# Fitting a nanobody to the strands and loops of a GIY-YIG protein

The site on this GIY-YIG domain-containing protein mixed aromatic and aliphatic side chains with glutamates and asparagines. A partner therefore faced the problem of shielding greasy surface from water without leaving nearby polar groups stranded. The binder was a nanobody, and each round compared a substitution with the best design so far, called the template. All structures and binding effects here were model predictions, and experiments might show otherwise.

Target sequence: MNIWYVSIMANKSNSVLYIGCSNNIGERVKEHKFKVFPRSFRAKYNCDKLVYFEEHKSGAEASKRELQMKKWKREWKLNLIKEMNESGSDISMNWNLNFNKLRR

Starting nanobody: QWQLVESGGGLVQAGGSLRLSCTASGFTVEDYLMGWYRQTAGNEREWVAFILRAGSTLYADSVKGRFTISRDNAKNTVYLQMNSLKPEDTAVYYCAAFDSSRGKSSWGQGTPVTVSS

Folding the sequences together gives this model.
């Protein structure tokens, strides 16, 4: 219940990467896929593929990691993604947690 | 040090089943993200299934409904139950553990699976 996630979301081409953290990765992915935030957040708006995620024991640890990763060179972020998800495909495509259940 | 040892691979007819095992040492499987991957010659290693710390499971499209990842925390072991096997499932299967606090992953040496038609 206290698990936090740092995630990398990407656009269709994987040219734009968005790093975030949340204690509900399913709801965060849902927000990106259904675009429930303003278009003024352009780097976030079109990033609807989950290409990487990691678990942390607390929000403080996750936030610290998120801030570190946001400072990284793009190449370092891509190398991290390749470690878990070499193809860069959408890990959330068949999310075991049904999106319809998470809408509520 | 973290070690992962896969077993259970082999030759099986299409439509058959296999159960892969991954026994961990140096860490407790329930404390980390665990996954199964597979790789054919000349191709990228692809993720197959993940089991999260909380116990939720994730599957690649190509295996959903046929494969099941699970873990037995008392045996410090992660399993991949593979049912309704197809020739395209032929690959070397790898177990992986992810230590997100260090940005590190650990991998087994792999267990080959061959599915004949």
């Amino acid at each position: 219940m206290n698990i936090w996630y740092v995630s990398i979301m990407a656009n269709k081409s994987n040219s734009v990467l968005y790093i975030g953290c949340s204690n509900n990765i399913g709801e965060r992915v849902k927000e990106h896929k259904f675009k429930v935030f303003p278009r003024s957040f352009r780097a976030k708006y079109n990033c609807d593929k989950l290409v990487y995620f990691e678990e942390h024991k607390s929000g403080a640890e996750a936030s610290k990691r998120e801030l570190q990763m946001k400072k990284w060179k793009r190449e370092w972020k891509l190398n991290l993604i390749k470690e878990m998800n070499e193809s860069g495909s959408d890990i959330s495509m068949n999310w075991n947690l049904n999106f319809n259940k998470l809408r509520r | 040090q973290w070690q992962l040892v896969e077993s259970g691979g082999g030759l099986v007819q299409a439509g058959g089943s296999l159960r892969l095992s991954c026994t961990a040492s140096g860490f407790t499987v329930e404390d980390y993200l665990m996954g199964w991957y597979r790789q054919t010659a000349g191709n990228e290693r692809e993720w197959v299934a993940f089991i999260l710390r909380a116990g939720s499971t994730l599957y690649a499209d190509s295996v959903k409904g046929r494969f099941t990842i699970s873990r037995d925390n008392a045996k410090n072991t992660v399993y991949l139950q593979m049912n309704s096997l197809k020739p395209e499932d032929t690959a070397v299967y790898y177990c992986a553990a992810f230590d997100s606090s260090r940005g590190k992953s650990s991998w087994g040496q792999g267990t080959p699976v061959t599915v004949s038609s």

Numbering ran sequentially along each chain and followed no antibody scheme.

## 1. Ser105Ala

As for Ser105Ala, the binder ended up with better predicted binding. In CDR3, the serine had touched and hydrogen-bonded to Glu83 on a target helix. Alanine kept the contact and bonded through backbone instead, suggesting that the hydroxyl was dispensable. This variant became the template.

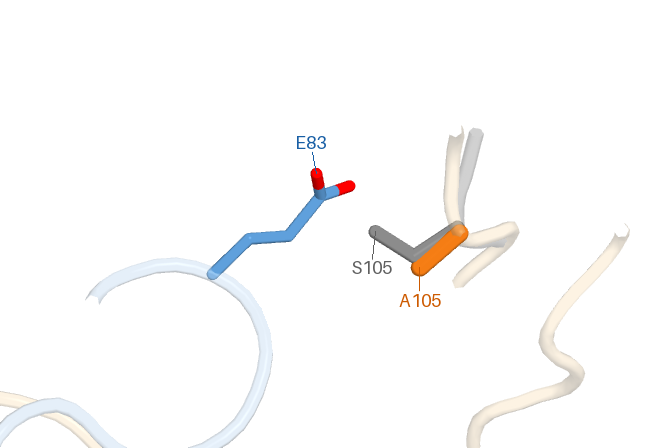
Ser105Ala beside target Glu83, with the old side chain in gray, the new one in orange and target residues in blue. Dashes in these pictures mark polar contacts in a single prediction; the text goes by what most predictions agree on, which may be fewer bonds.

## 2. Ala105Arg

If Ala105Arg was introduced, predicted binding stayed about the same. Arginine still lay against target Glu83 and hydrogen-bonded to its backbone, while binder Trp47 gained a hydrogen bond to target Asn85. No salt bridge appeared, a reminder that neighboring opposite charges need not pair. The template kept alanine.

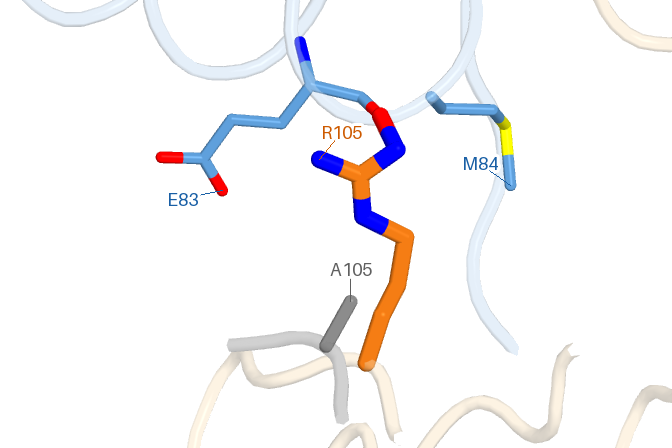
Ala105Arg with target Glu83 and Met84.

## 3. Arg53Asn

With Arg53Asn, the binder's modeled hold on the target loosened. This CDR2 arginine had rested against Glu55 on a target strand and made a backbone hydrogen bond to it. Asparagine preserved the bond but leaned on target Ile3 instead. Losing a positive charge beside the glutamate, with no new hydrogen bond in return, may have been the cost. The template was unchanged.

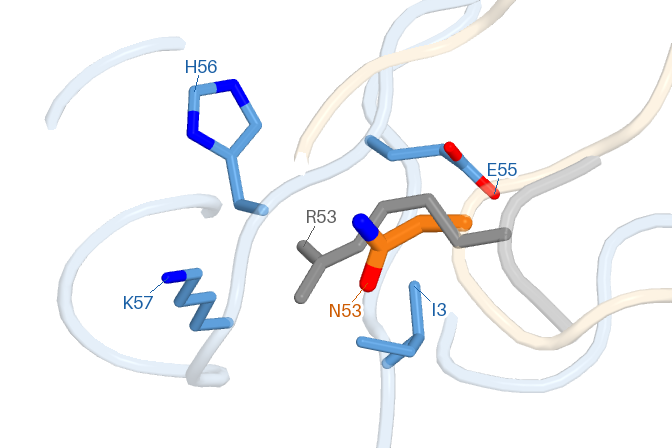
Arg53Asn with target Ile3, Glu55, His56 and Lys57.

## 4. Arg53Thr

When the binder carried Arg53Thr, its predicted affinity rose. Like asparagine, threonine touched target Ile3 and retained the backbone bond to Glu55, but it also hydrogen-bonded to that glutamate through its side chain. A well-placed hydroxyl plausibly outweighed both the lost charge and the disappearance of binder Ala105's backbone bond to target Glu83. Thr53 joined Ala105 in the template.

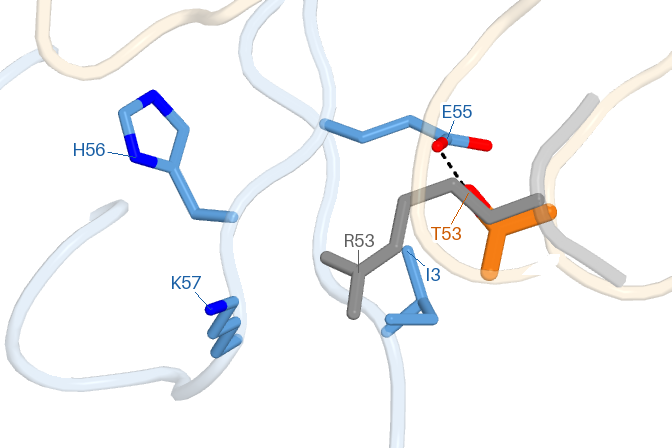
Arg53Thr with target Ile3, Glu55, His56 and Lys57.

## 5. Glu30Gly

For Glu30Gly, the computed call was no real difference in binding. Neither residue at this CDR1 position made lasting contact with the target, which probably explained the indifference. Neighboring binder Asp31 gained a backbone hydrogen bond to target Lys57 without evident benefit, and Glu30 stayed.

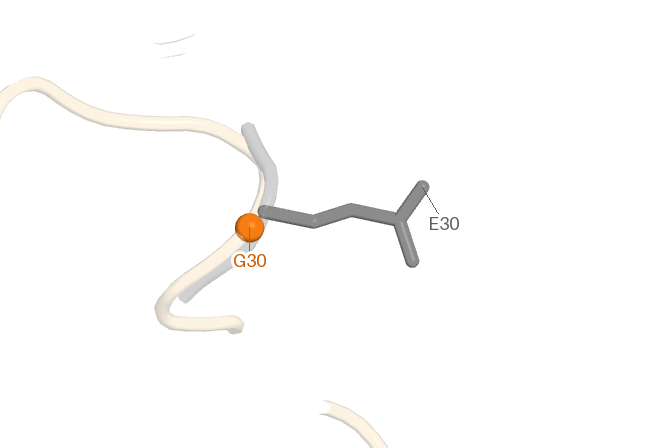
Glu30Gly, with no target residue near enough to be drawn.

## 6. Phe50Trp

When Phe50Trp was modeled, the complex was destabilized. Binder Phe50, in CDR2, sat against a hydrophobic patch formed by target Phe53, Met84 and Ile91, and tryptophan reached the same residues. Around it, binder Thr53 lost target Ile3 and binder Lys64 lost target Asn94, although contacts were gained with target Glu55 and Glu86. The larger ring may have nudged the interface into a poorer fit. Phe50 was retained.

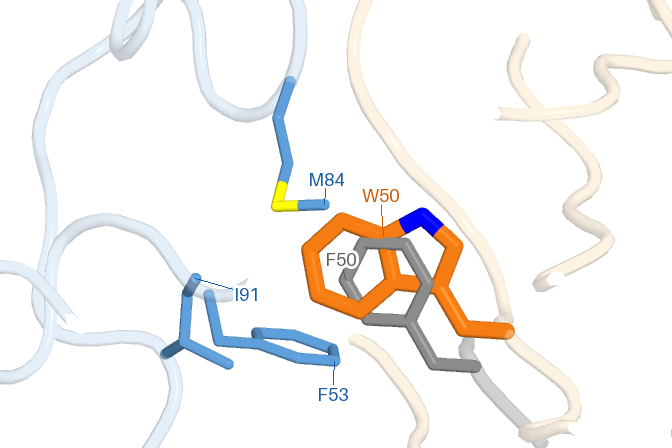
Phe50Trp with target Phe53, Met84 and Ile91.

## 7. Phe50Tyr

As for Phe50Tyr, the binder ended up binding far worse in the prediction. Tyrosine still met target Phe53 and Met84 and even hydrogen-bonded to the Met84 backbone, but contact with Ile91 was gone. Burying a hydroxyl means stripping away its water and finding it room, and the new bond apparently did not repay those costs. The template kept phenylalanine.

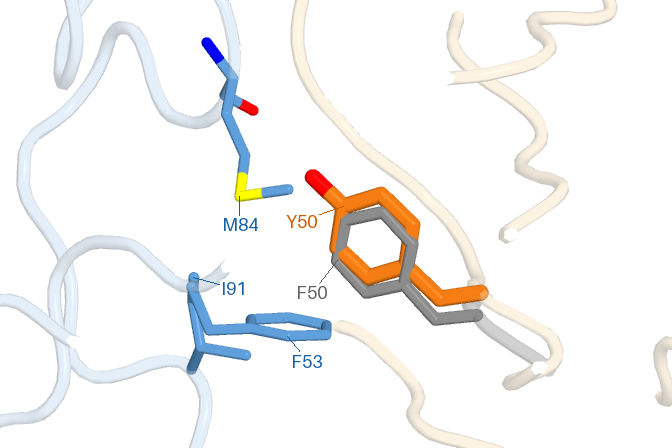
Phe50Tyr with target Phe53, Met84 and Ile91.

## 8. Ser56Lys

If Ser56Lys was introduced, computed binding remained much as before. Neither serine nor lysine at this CDR2 position engaged the target consistently. Elsewhere, the binder gained contacts with target Glu55 and Glu83 and lost others with Ile91 and Ile3, changes that may have offset one another. Lysine was not carried forward.

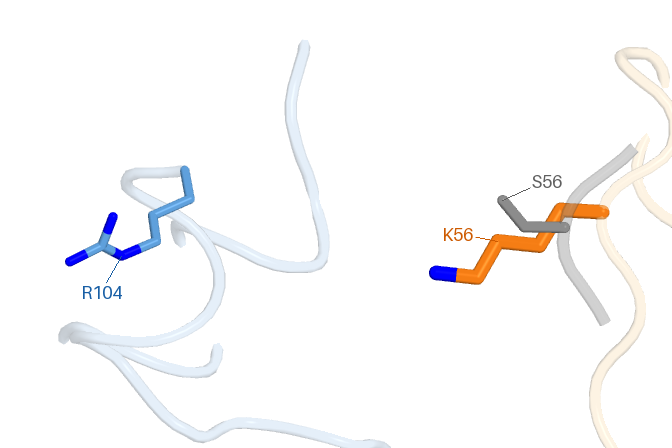
Ser56Lys with target Arg104.

## 9. Ser56Gly

With Ser56Gly, the predicted hold on the target was essentially unchanged. Glycine also found no steady partner, while binder Asp31 gained a backbone bond to target Lys57 and binder Leu52 lost touch with target Tyr5. Tolerance of both a long charged side chain and none at all suggested that this position contributed little. Ser56 remained.

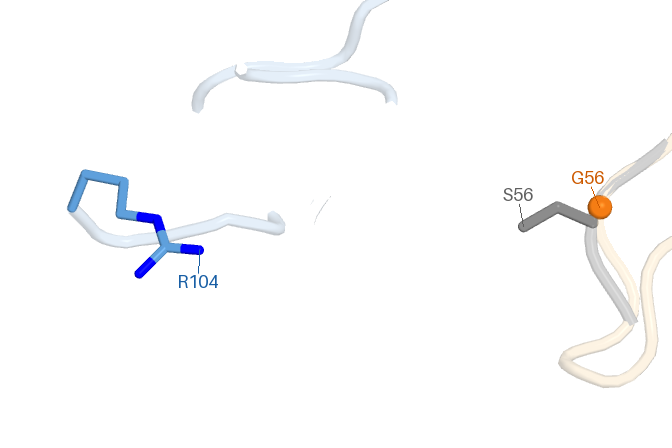
Ser56Gly with target Arg104.

## 10. Thr53Val

When the binder carried Thr53Val, its predicted affinity fell. Valine has nearly the shape of threonine, with a methyl replacing the hydroxyl, so the comparison was especially informative. It touched target Glu55 and kept the backbone bond, but lost the side-chain hydrogen bond and the contact with target Ile3. Although other contacts also shifted, this supported the inference that the hydroxyl mattered. Thr53 stayed.

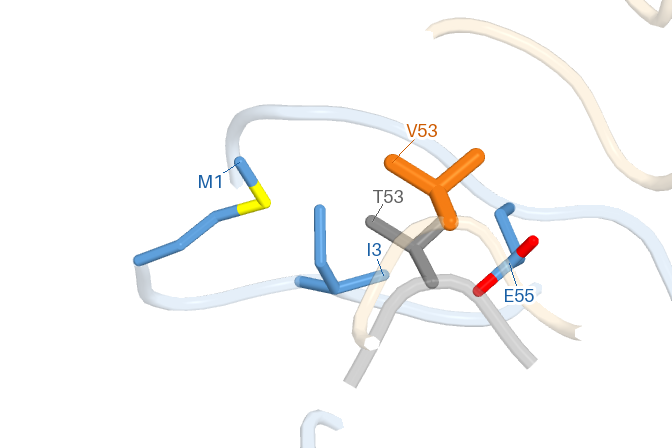
Thr53Val with target Met1, Ile3 and Glu55.

## 11. Phe50Asp

For Phe50Asp, the computed call was far weaker binding. The variant could not be placed reliably on the target, so its contacts were unknown. The likely difficulty was that aspartate removed the ring covering target Phe53, Met84 and Ile91 and offered that oily surface a charge, which is costly to bury. The template was unchanged.

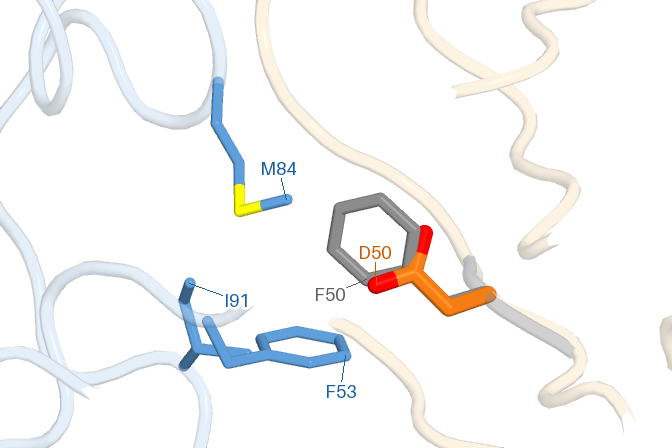
Phe50Asp, laid onto the template's pose, with target Phe53, Met84 and Ile91.

## 12. Leu33Asp

When Leu33Asp was modeled, the complex was strongly destabilized. The CDR1 leucine had lain against target Phe53, whereas the aspartate variant gave no trustworthy bound arrangement. Leucine probably helped seal the same hydrophobic patch as binder Phe50, a job poorly suited to a carboxylate. Leu33 was kept.

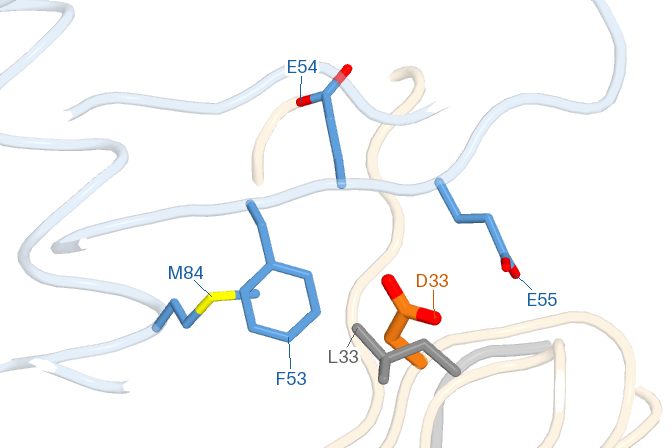
Leu33Asp with target Phe53, Glu54, Glu55 and Met84.

## 13. Leu52Phe

As for Leu52Phe, predicted binding ended up far worse. Leucine, in CDR2, had nestled against target Tyr5 and Phe53. Phenylalanine kept the latter but traded Tyr5 for target Glu55 and Leu102. Among other shifts, binder Phe50, Thr53 and Leu58 parted from target Ile91, Ile3 and Phe53, respectively. The rigid ring seemed to displace its neighbors, implying that shape mattered alongside hydrophobicity. Leu52 remained.

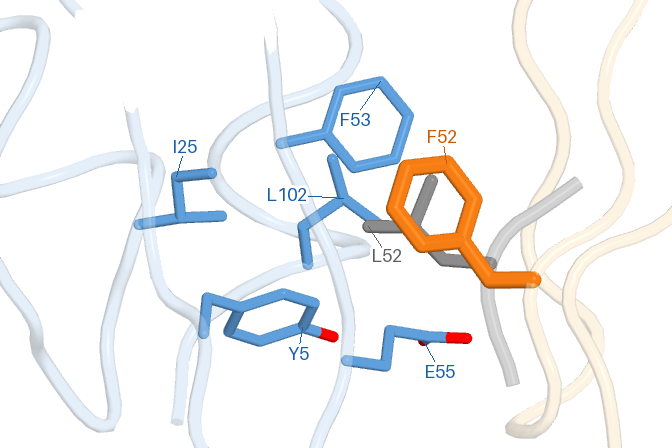
Leu52Phe with target Tyr5, Ile25, Phe53, Glu55 and Leu102.

## 14. Ala54Glu

If Ala54Glu was introduced into the binder, predicted binding improved. The CDR2 alanine had made no persistent contact, and glutamate only grazed target Tyr5. Farther away, binder Asp31 gained a backbone bond to target Lys57, binder Ser100 hydrogen-bonded to target His56, and binder Glu44 no longer sat close to the like charge of target Glu86. The benefit may have been indirect, since the glutamate's own contact did not explain it. Glu54 entered the template.

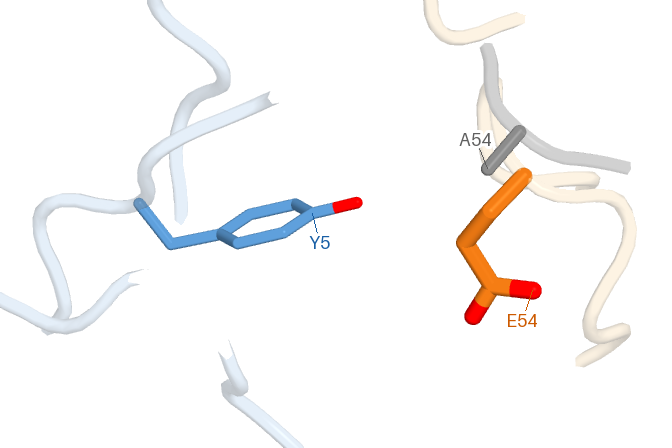
Ala54Glu with target Tyr5.

## 15. Thr53His

With Thr53His, the modeled hold loosened greatly. Histidine kept the contact with target Ile3 and the backbone bond to Glu55, but not the side-chain bond. The hydrogen bonds gained in the previous round vanished, and binder Glu44 again approached target Glu86. The bulkier ring presumably could not reproduce the geometry of threonine's hydroxyl, and Thr53 was retained.

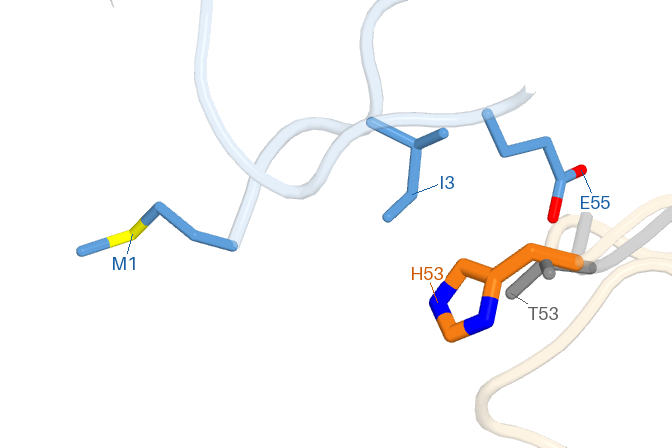
Thr53His with target Met1, Ile3 and Glu55.

## 16. Tyr59Asp

When the binder carried Tyr59Asp, its predicted affinity held steady. This CDR2 tyrosine had made a backbone hydrogen bond to Asn94 in a target loop, which aspartate merely brushed. That bond apparently contributed little, and the template kept Tyr59.

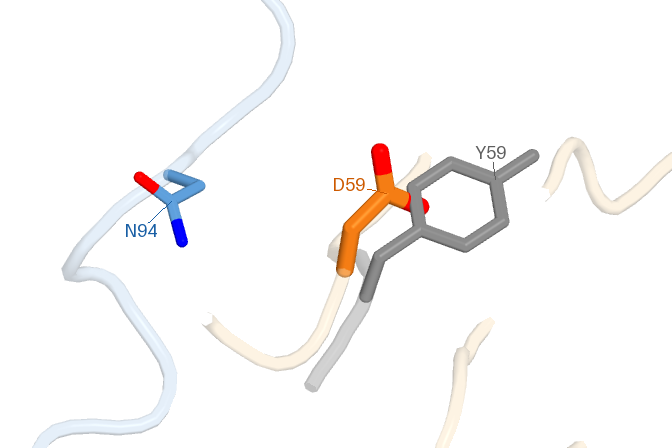
Tyr59Asp with target Asn94.

## The final design and what the target wanted

The best design combined Ser105Ala, Arg53Thr and Ala54Glu. It was predicted to bind far better than the start, although its interface was modeled with only moderate confidence.

Final nanobody: QWQLVESGGGLVQAGGSLRLSCTASGFTVEDYLMGWYRQTAGNEREWVAFILTEGSTLYADSVKGRFTISRDNAKNTVYLQMNSLKPEDTAVYYCAAFDSSRGKASWGQGTPVTVSS

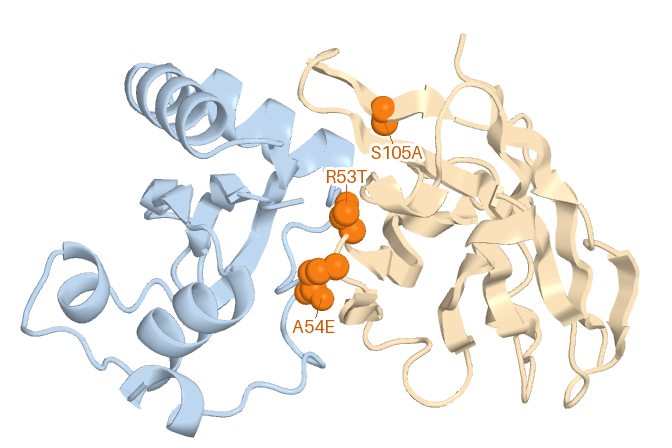
The whole final complex, with the target in pale blue, the binder in pale orange and side chains that differ from the start as orange spheres.

The predictions favored a closely fitted nonpolar center. Binder Leu33, Phe50, Leu52 and Leu58 gathered around target Phe53, while binder Tyr37, Trp47 and Phe98 helped cover target Met84 and Ile91. Of these binder positions, only 33, 50 and 52 were varied, and each did best with its original residue. The changes to avoid were aspartate at 33 or 50, an added hydroxyl or larger ring at 50, and phenylalanine at 52.

Beside that center, the predictions favored threonine at binder position 53, the only residue tried there whose side chain hydrogen-bonded to target Glu55. They also preferred glutamate to alanine at binder position 54 and alanine to serine at 105, for less certain reasons, as neither was a steady contact in the final model. Binder positions 30, 56 and 59 tolerated the substitutions tried. Overall, the modeled target rewarded a well-aimed hydroxyl beside its strand glutamate and penalized extra bulk or polarity over its hydrophobic patch.